# Binder design against a DUF6477 family protein

Target, a DUF6477 family protein: MSSALLQLNRLRRPRLLLRAARLGVPQYCRARTLKRLLPDKRHAPGEQILRALLILEQDLDHARRARDAQYESARHVEVLIALLSEAGRLAAVPAIPFPGMAVPPPPQTAVGIGKTTW

Starting binder: PRRSRAYRTTLAKLREAAARGSLEEILRIASRWMRAVAENPELRRMAEREMVTDAEADRELEAEAA

In silico complex, binder last:
């Protein structure tokens, strides 16, 4: 099991932040979000993306606890949405894959994003 | 408690925003709550006792929807 997944599973954060993030997962647009949050790593392997997002989230939580005037909870929720979504992508790899299993990939638009019209 | 009612009201607003597919509303509602928590010492103390894992929050969210 990925150590980044284990770290995410142990995170404890304010209940409403996590619930807002969960409710926001269906609206996650991966390409747009990763371009904004991780412009130099948006094409990296999923484990590296997850670790980079954990660092961003930890910095935000530190700012929240310190009452940093620049802390924005909207950004914190956005990072949590990306974290939960990317963790789900990494964990979706079957433990026992069947050769030739014809499971279609998820739609190019992420689940739960209303039609994205740029 | 009054805290629980205010929290449930906020969660209901979040669910409605999610049903409308509006990330903007979700972020705005969460930001208002977190600002209220930061400005009110009583709410802040209660929120600190509500530090949970994602699994705990997700399970509770599903139970409340049932």
């Amino acid at each position: 099991m990925s150590s980044a997944l284990l770290q995410l599973n142990r995170l404890r954060r304010p209940r409403l932040l996590l619930r807002a993030a969960r409710l926001g997962v269906p609206q996650y647009c991966r390409a747009r979000t990763l371009k904004r949050l991780l412009p130099d790593k948006r094409h990296a392997p999923g484990e590296q993306i997850l670790r980079a997002l954990l660092i961003l989230e930890q910095d935000l939580d530190h700012a929240r606890r310190a009452r940093d005037a620049q802390y924005e909870s909207a950004r914190h929720v956005e990072v949590l949405i990306a974290l939960l979504s990317e963790a789900g992508r990494l964990a979706a790899v079957p433990a026992i894959p069947f050769p030739g299993m014809a499971v279609p990939p998820p739609p190019q638009t992420a689940v739960g994003i209303g039609k994205t019209t740029w | 408690p009054r805290r629980s009612r205010a929290y449930r009201t906020t969660l209901a607003k979040l669910r409605e925003a999610a049903a409308r597919g509006s990330l903007e509303e979700i972020l705005r509602i969460a930001s208002r709550w977190m600002r209220a928590v930061a400005e009110n010492p009583e709410l802040r103390r209660m929120a600190e006792r509500e530090m949970v894992t994602d699994a705990e929050a997700d399970r509770e969210l599903e139970a409340e929807a049932a």

All structures and binding effects here are model predictions, so experiments might show something different.

## Step 1: L14V + A18V

In the binder's first helix, L14 rests against target L16 and A20, and A18 against target L23. The predicted effect of these swaps, judged against the starting design, is a large reduction in binding.

Both valines touch target L23, and position 14 loses its original partners. Valine may be too short to replace the leucine, and its branching suits helices poorly. The starting design remains the running best.

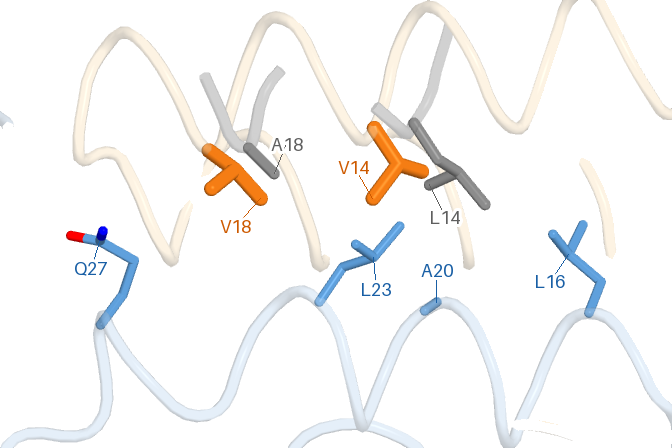
L14V + A18V near target L16, A20 and L23, with old side chains gray, new ones orange and target residues blue. Throughout, dashed lines are the polar contacts of just the one model drawn; a bond that most other predictions lack is treated as absent in the text.

## Step 2: A30P + E64L

Binder A30, in helix 2, grazes target L16, A20, S73 and V77, while loop residue E64 forms a salt bridge with target R19. The pair is flagged for a predicted affinity loss.

P30 meets target V77, but the salt bridge disappears and binder S31's hydrogen bonds rearrange. Proline may distort the helix, and the lost charge pairing may also matter.

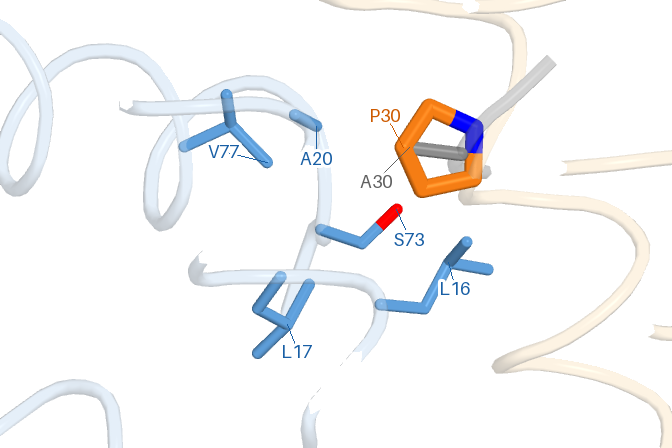
A30P near target L16, A20, S73 and V77.

## Step 3: L27N + M34S

On binder helix 2, L27 contacts target A74 and V77, and M34 contacts target L17 and S73. The computed verdict is that the swaps destabilize binding.

N27 keeps only target A74, and S34 scarcely reaches target S73. These polar replacements probably leave a hydrophobic surface poorly covered.

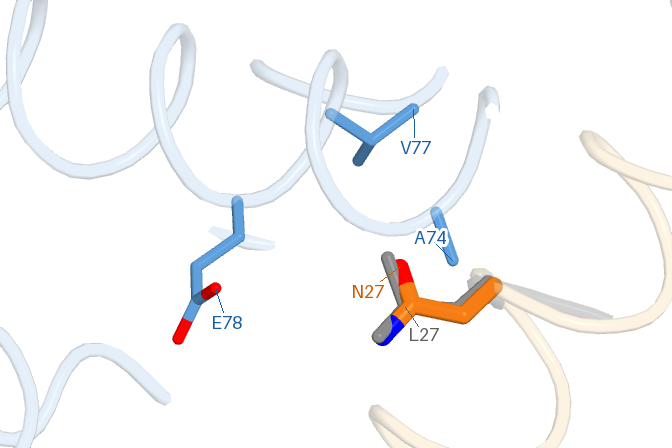
L27N beside target A74, V77 and E78.

## Step 4: L14D + R44M

Binder L14 lies against target L16 and A20, while R44 in helix 3 touches the similarly charged target R67. Per the model, binding moves sharply downward from the running best.

M44 keeps that contact without the repulsion, but D14 only brushes target L16 and L23. Putting a charge in a hydrophobic patch likely costs more than any relief at position 44.

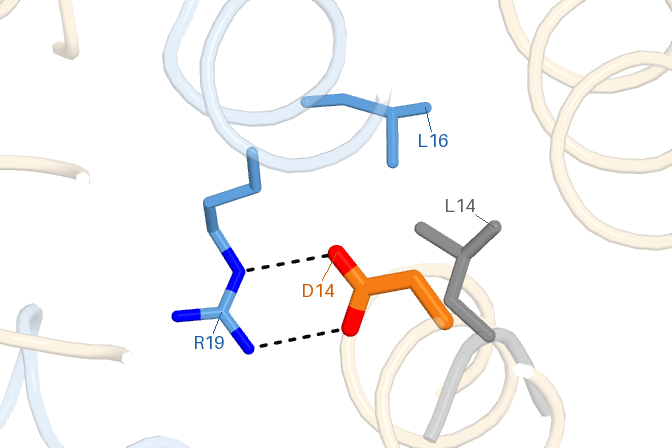
L14D near target L16 and R19, with the old binder laid onto the new pose.

## Step 5: V52Y + E60R

Binder loop residue V52 touches target R15 and shares a backbone hydrogen bond with target R13. Binder E60 forms salt bridges with target R15 and R19. With both swaps, the variant is expected to roughly match the running best.

Y52 preserves the valine's contacts. R60 puts a positive charge near target R15, but binder E64 gains a salt bridge to that arginine, which may compensate.

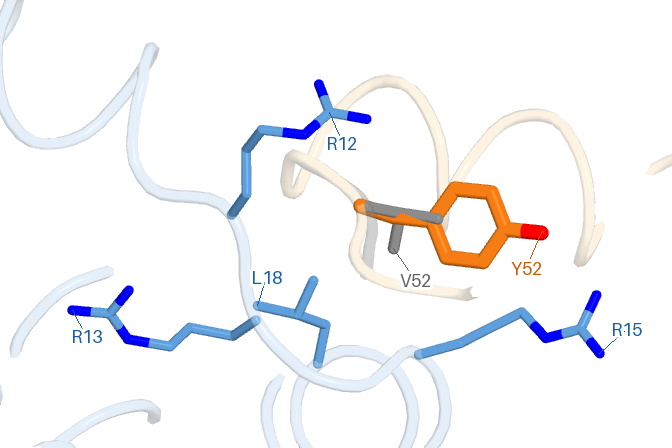
V52Y among target R12, R13, R15 and L18.

## Step 6: A30V + M51K

Binder A30 makes only glancing contacts, while loop residue M51 lies along target R12, R13 and P14, its backbone hydrogen-bonded to R12. The predicted effect on binding is about neutral.

V30 reaches target V77. K51 keeps the methionine's contacts but approaches target R64 and R65. A new salt bridge from binder E48 to target R64 may help offset that repulsion.

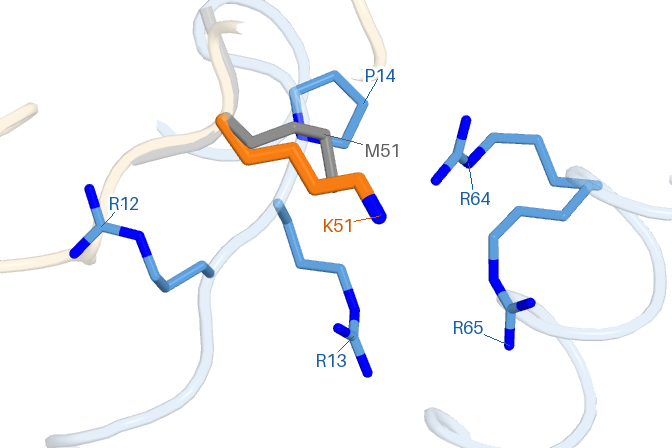
M51K with target R12, R13, P14, R64 and R65.

## Step 7: E50K

Binder loop residue E50 rests on target R15, forming both a salt bridge and a hydrogen bond between backbones. The swap is flagged as leaving predicted affinity about unchanged.

K50 replaces attraction with like charge, yet the backbone bond survives. The salt bridge therefore appears dispensable.

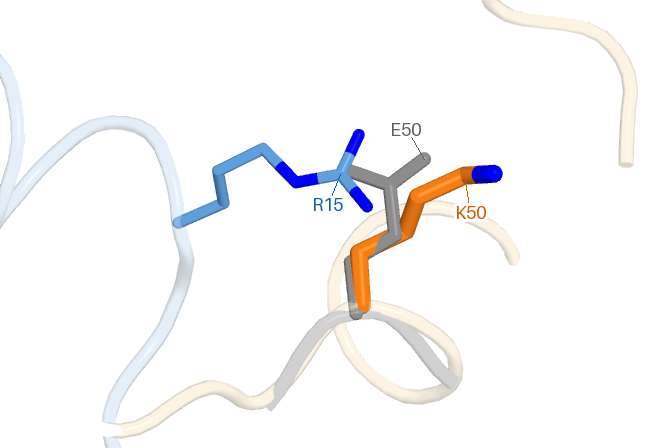
E50K beside target R15.

## Step 8: L14K + E60D

Binder L14 covers target L16 and A20, and E60 pairs with target R15 and R19. The computed verdict is strongly destabilizing for binding.

The variant cannot be placed reliably on the target, so its contacts are unknown. A charge at position 14 is again a plausible cause, though the shorter acid at 60 may contribute.

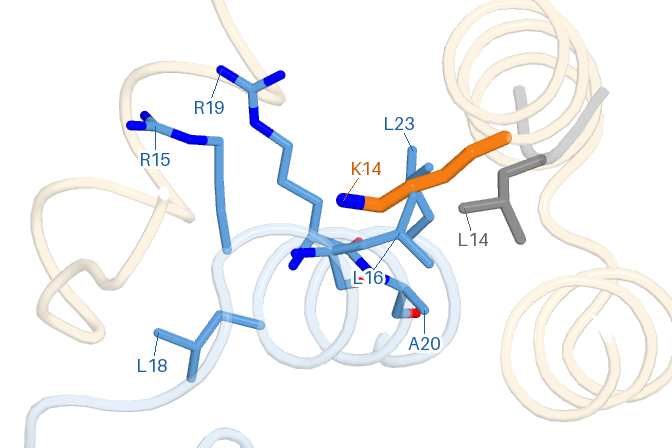
L14K near target L16, A20 and L23, with the variant laid onto the earlier design's pose.

## Step 9: L61F

L61, in the binder's tail, leans on target R19 and L23. Modelled binding moves neither clearly up nor down.

F61 touches the same residues, suggesting room for a ring but little use for it. New contacts from binder I26 to target L23 and binder D58 to target R22 bring no evident benefit.

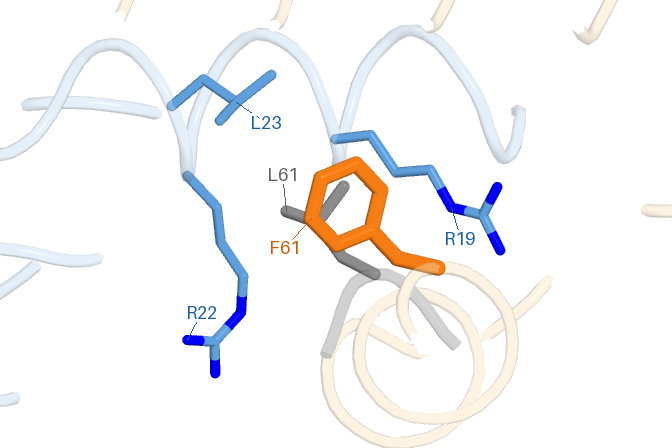
L61F with target R19, R22 and L23.

## Step 10: I26E

I26, on binder helix 2, sits against target A20. If this swap goes ahead, the running best is expected to remain the better binder.

E26 touches target L23 and hydrogen-bonds to the backbone of target G24, but leaves A20. That bond probably cannot repay the lost hydrophobic contact and the cost of drawing a carboxylate out of water.

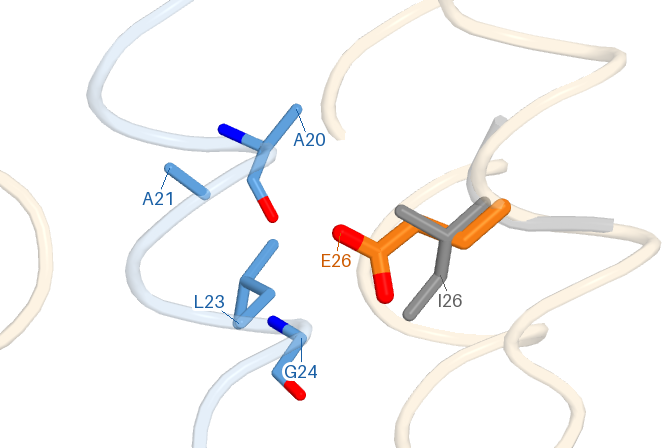
I26E near target A20, L23 and G24.

## Step 11: D54E

D54, in binder helix 4, forms a salt bridge with target R22 and touches target L84. Judged against the running best, the predicted effect is roughly neutral.

E54 keeps both interactions, so either length of acid seems to fit. Binder E50 loses its backbone bond to target R15 at no apparent cost.

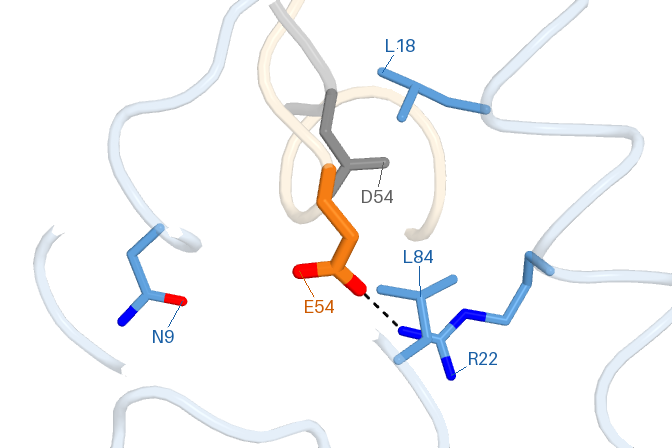
D54E with target N9, L18, R22 and L84.

## Step 12: R3F + M51I

Binder R3, in helix 1, has no lasting target contact, while M51 lies along target R12, R13 and P14. The pair is flagged for a predicted affinity gain, and both swaps enter the running best.

F3 also lacks a steady partner, and I51 keeps the methionine's contacts. Elsewhere, binder I26 reaches target L23 and the backbone of binder A57 bonds to target R19, while binder T53 and D54 lose some contact. The stiffer isoleucine might steady the loop, but neither swap can be credited alone.

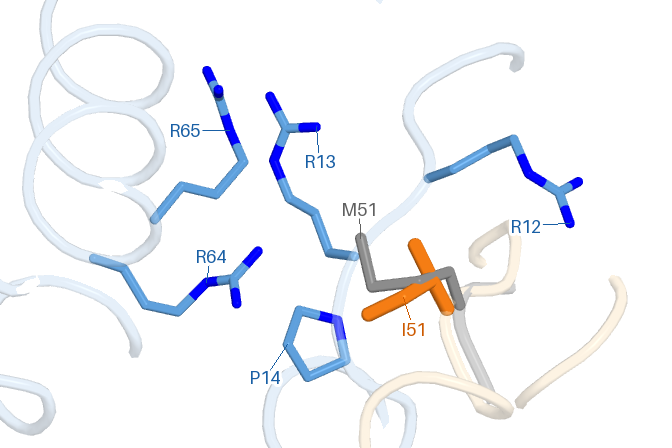
M51I with target R12, R13, P14, R64 and R65.

## Step 13: W33Y

W33, on binder helix 2, covers target L16. The computed verdict against the new running best is about neutral for binding.

Y33 keeps that contact, suggesting that a smaller aromatic ring can do the job. The running best retains W33.

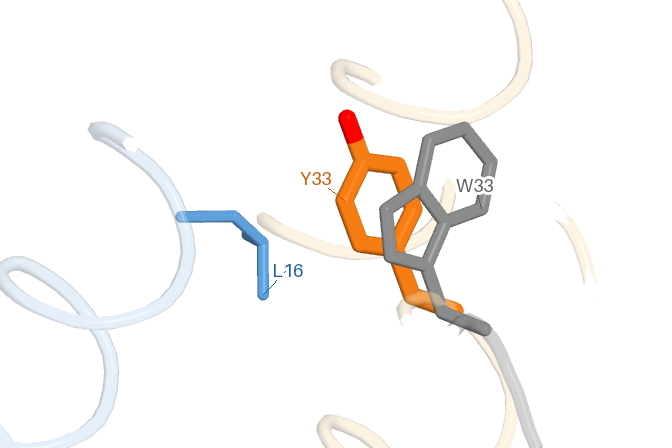
W33Y beside target L16.

## Step 14: W33I + D54E

Binder W33 touches target L16, and D54 pairs with target R22. Per the model, binding falls far below that of the running best.

Both replacements keep those partners, but binder L14 loses target L16 and binder D58 no longer rests on target R22. Since D54E alone is neutral on the starting design, suspicion falls on W33I. A broad ring may be needed to organize the side chains around target L16.

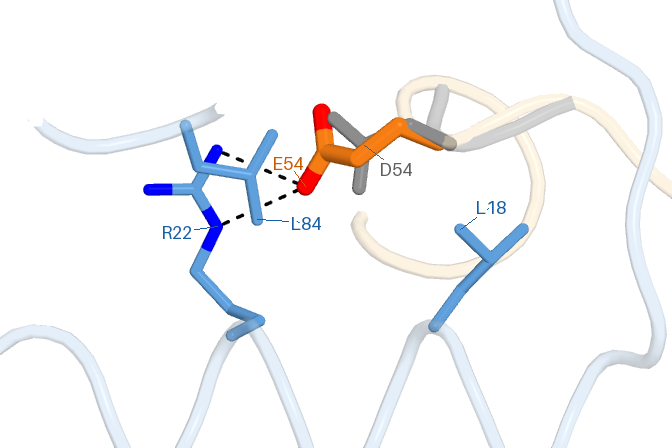
D54E near target L18, R22 and L84.

## Step 15: I51Y

Binder I51 nestles against the target loop at R12, R13 and P14. With this swap, the running best is expected to be much the better binder.

Y51 keeps those contacts, touches target R65 and hydrogen-bonds to target R64. However, binder L23 loses target Q27, and binder I26 loses target L23. The bulky ring may shift the binder, gaining local contacts at the expense of distant ones.

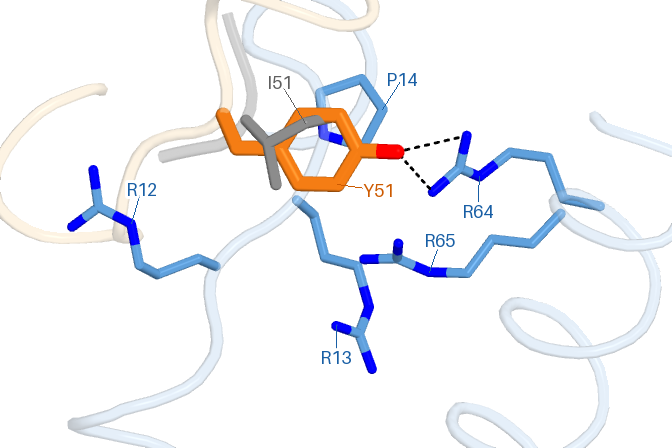
I51Y among target R12, R13, P14, R64 and R65.

## Step 16: D54N + E60L

Binder D54 and E60 form salt bridges with target R22 and R15, respectively. The predicted effect of neutralizing both is a reduction in binding.

N54 only skims the target, and L60 touches target R15 without charge pairing. As losing E60 is tolerated in step 5, the acid at 54 may matter more, although the losses could be cumulative.

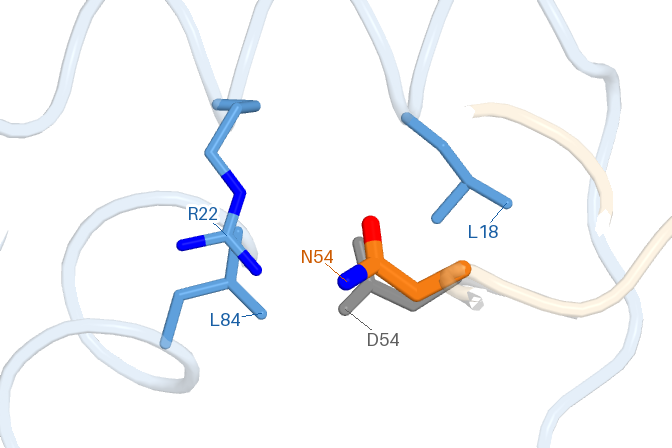
D54N near target L18, R22 and L84.

## Step 17: L11M

Binder L11, in helix 1, lies against target R19. The swap is flagged as making little difference to predicted affinity.

M11 holds the same contact, probably because either hydrophobic side chain can rest along the arginine's nonpolar stem. The running best keeps its leucine.

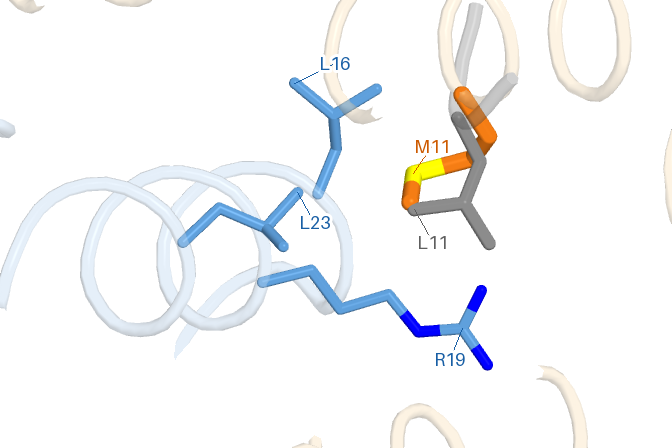
L11M with target L16, R19 and L23.

## Step 18: L14M + I26S

Binder L14 contacts target L16 and A20, and I26 contacts target A20 and L23. The computed verdict is a large destabilization of binding.

M14 keeps the leucine's partners and adds target L23, whereas S26 has no stable contact and binder A18 slips off target L23. Losing hydrophobic bulk at 26 would fit step 10, but methionine may also disturb the fit.

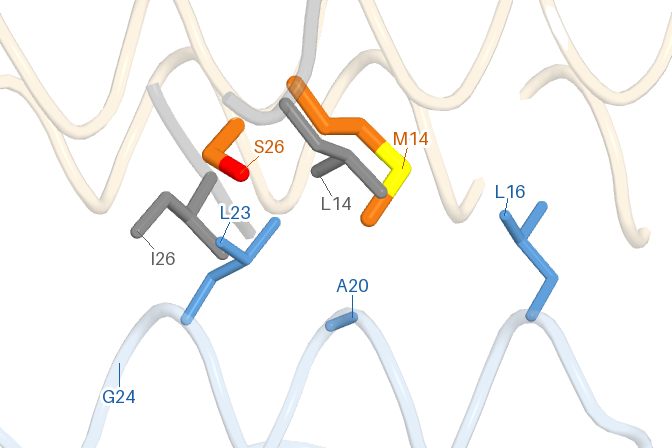
L14M + I26S around target L16, A20, L23 and G24.

## Step 19: A38D

A38, on binder helix 2, makes no consistent contact with the target. Per the model, binding moves upward, and the swap joins the running best.

D38 forms a salt bridge with target R67, which also lies near binder R44. The acid likely adds attraction where positive charges otherwise face each other. The gain comes even though binder D58 loses target R22 and binder Y7 loses its hydrogen bond to target R19.

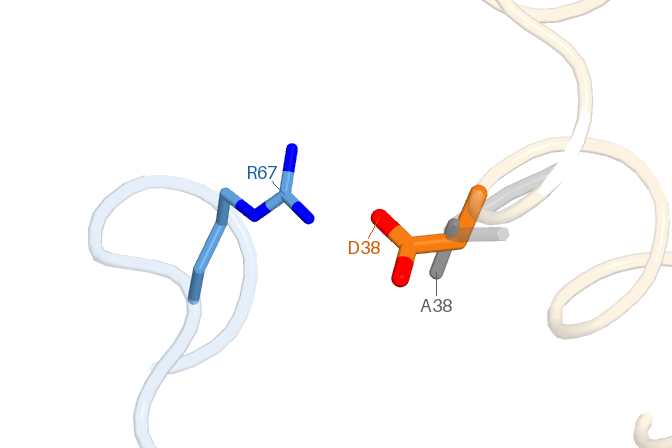
A38D beside target R67.

## The best design: R3F + A38D + M51I

With these swaps, the overall best design is predicted to bind far better than the start, and its interface is modelled with confidence.

Final binder: PRFSRAYRTTLAKLREAAARGSLEEILRIASRWMRAVDENPELRRMAEREIVTDAEADRELEAEAA

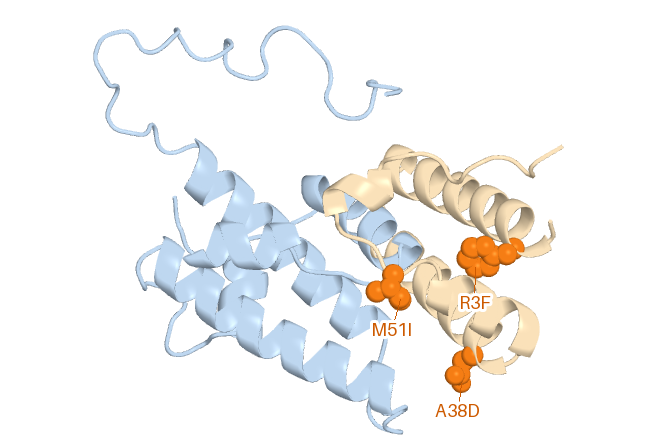
The final complex, with the target pale blue, the binder pale orange and the side chains changed by R3F + A38D + M51I as orange spheres.

## What this target wants

The predictions favor hydrophobic cover for target L16, L17, A20, L23 and V77. On the binder, that means leucine at 14, isoleucine at 26, nonpolar side chains at 27 and 34, and tryptophan or tyrosine at 33. Every variant that replaces L14 fares far worse, though each carries a second swap.

Around that patch, the predictions favor an acid at binder 38 for target R67, and probably one at 54 for target R22. The binder loop at 50–52 follows target R12–R15 through backbone hydrogen bonds and tolerates varied side chains, with isoleucine at 51 in the best design.

They argue against charged or small polar residues in the hydrophobic patch, tyrosine at binder 51, removing the acids at 54 and 60 together and, less certainly, proline at 30.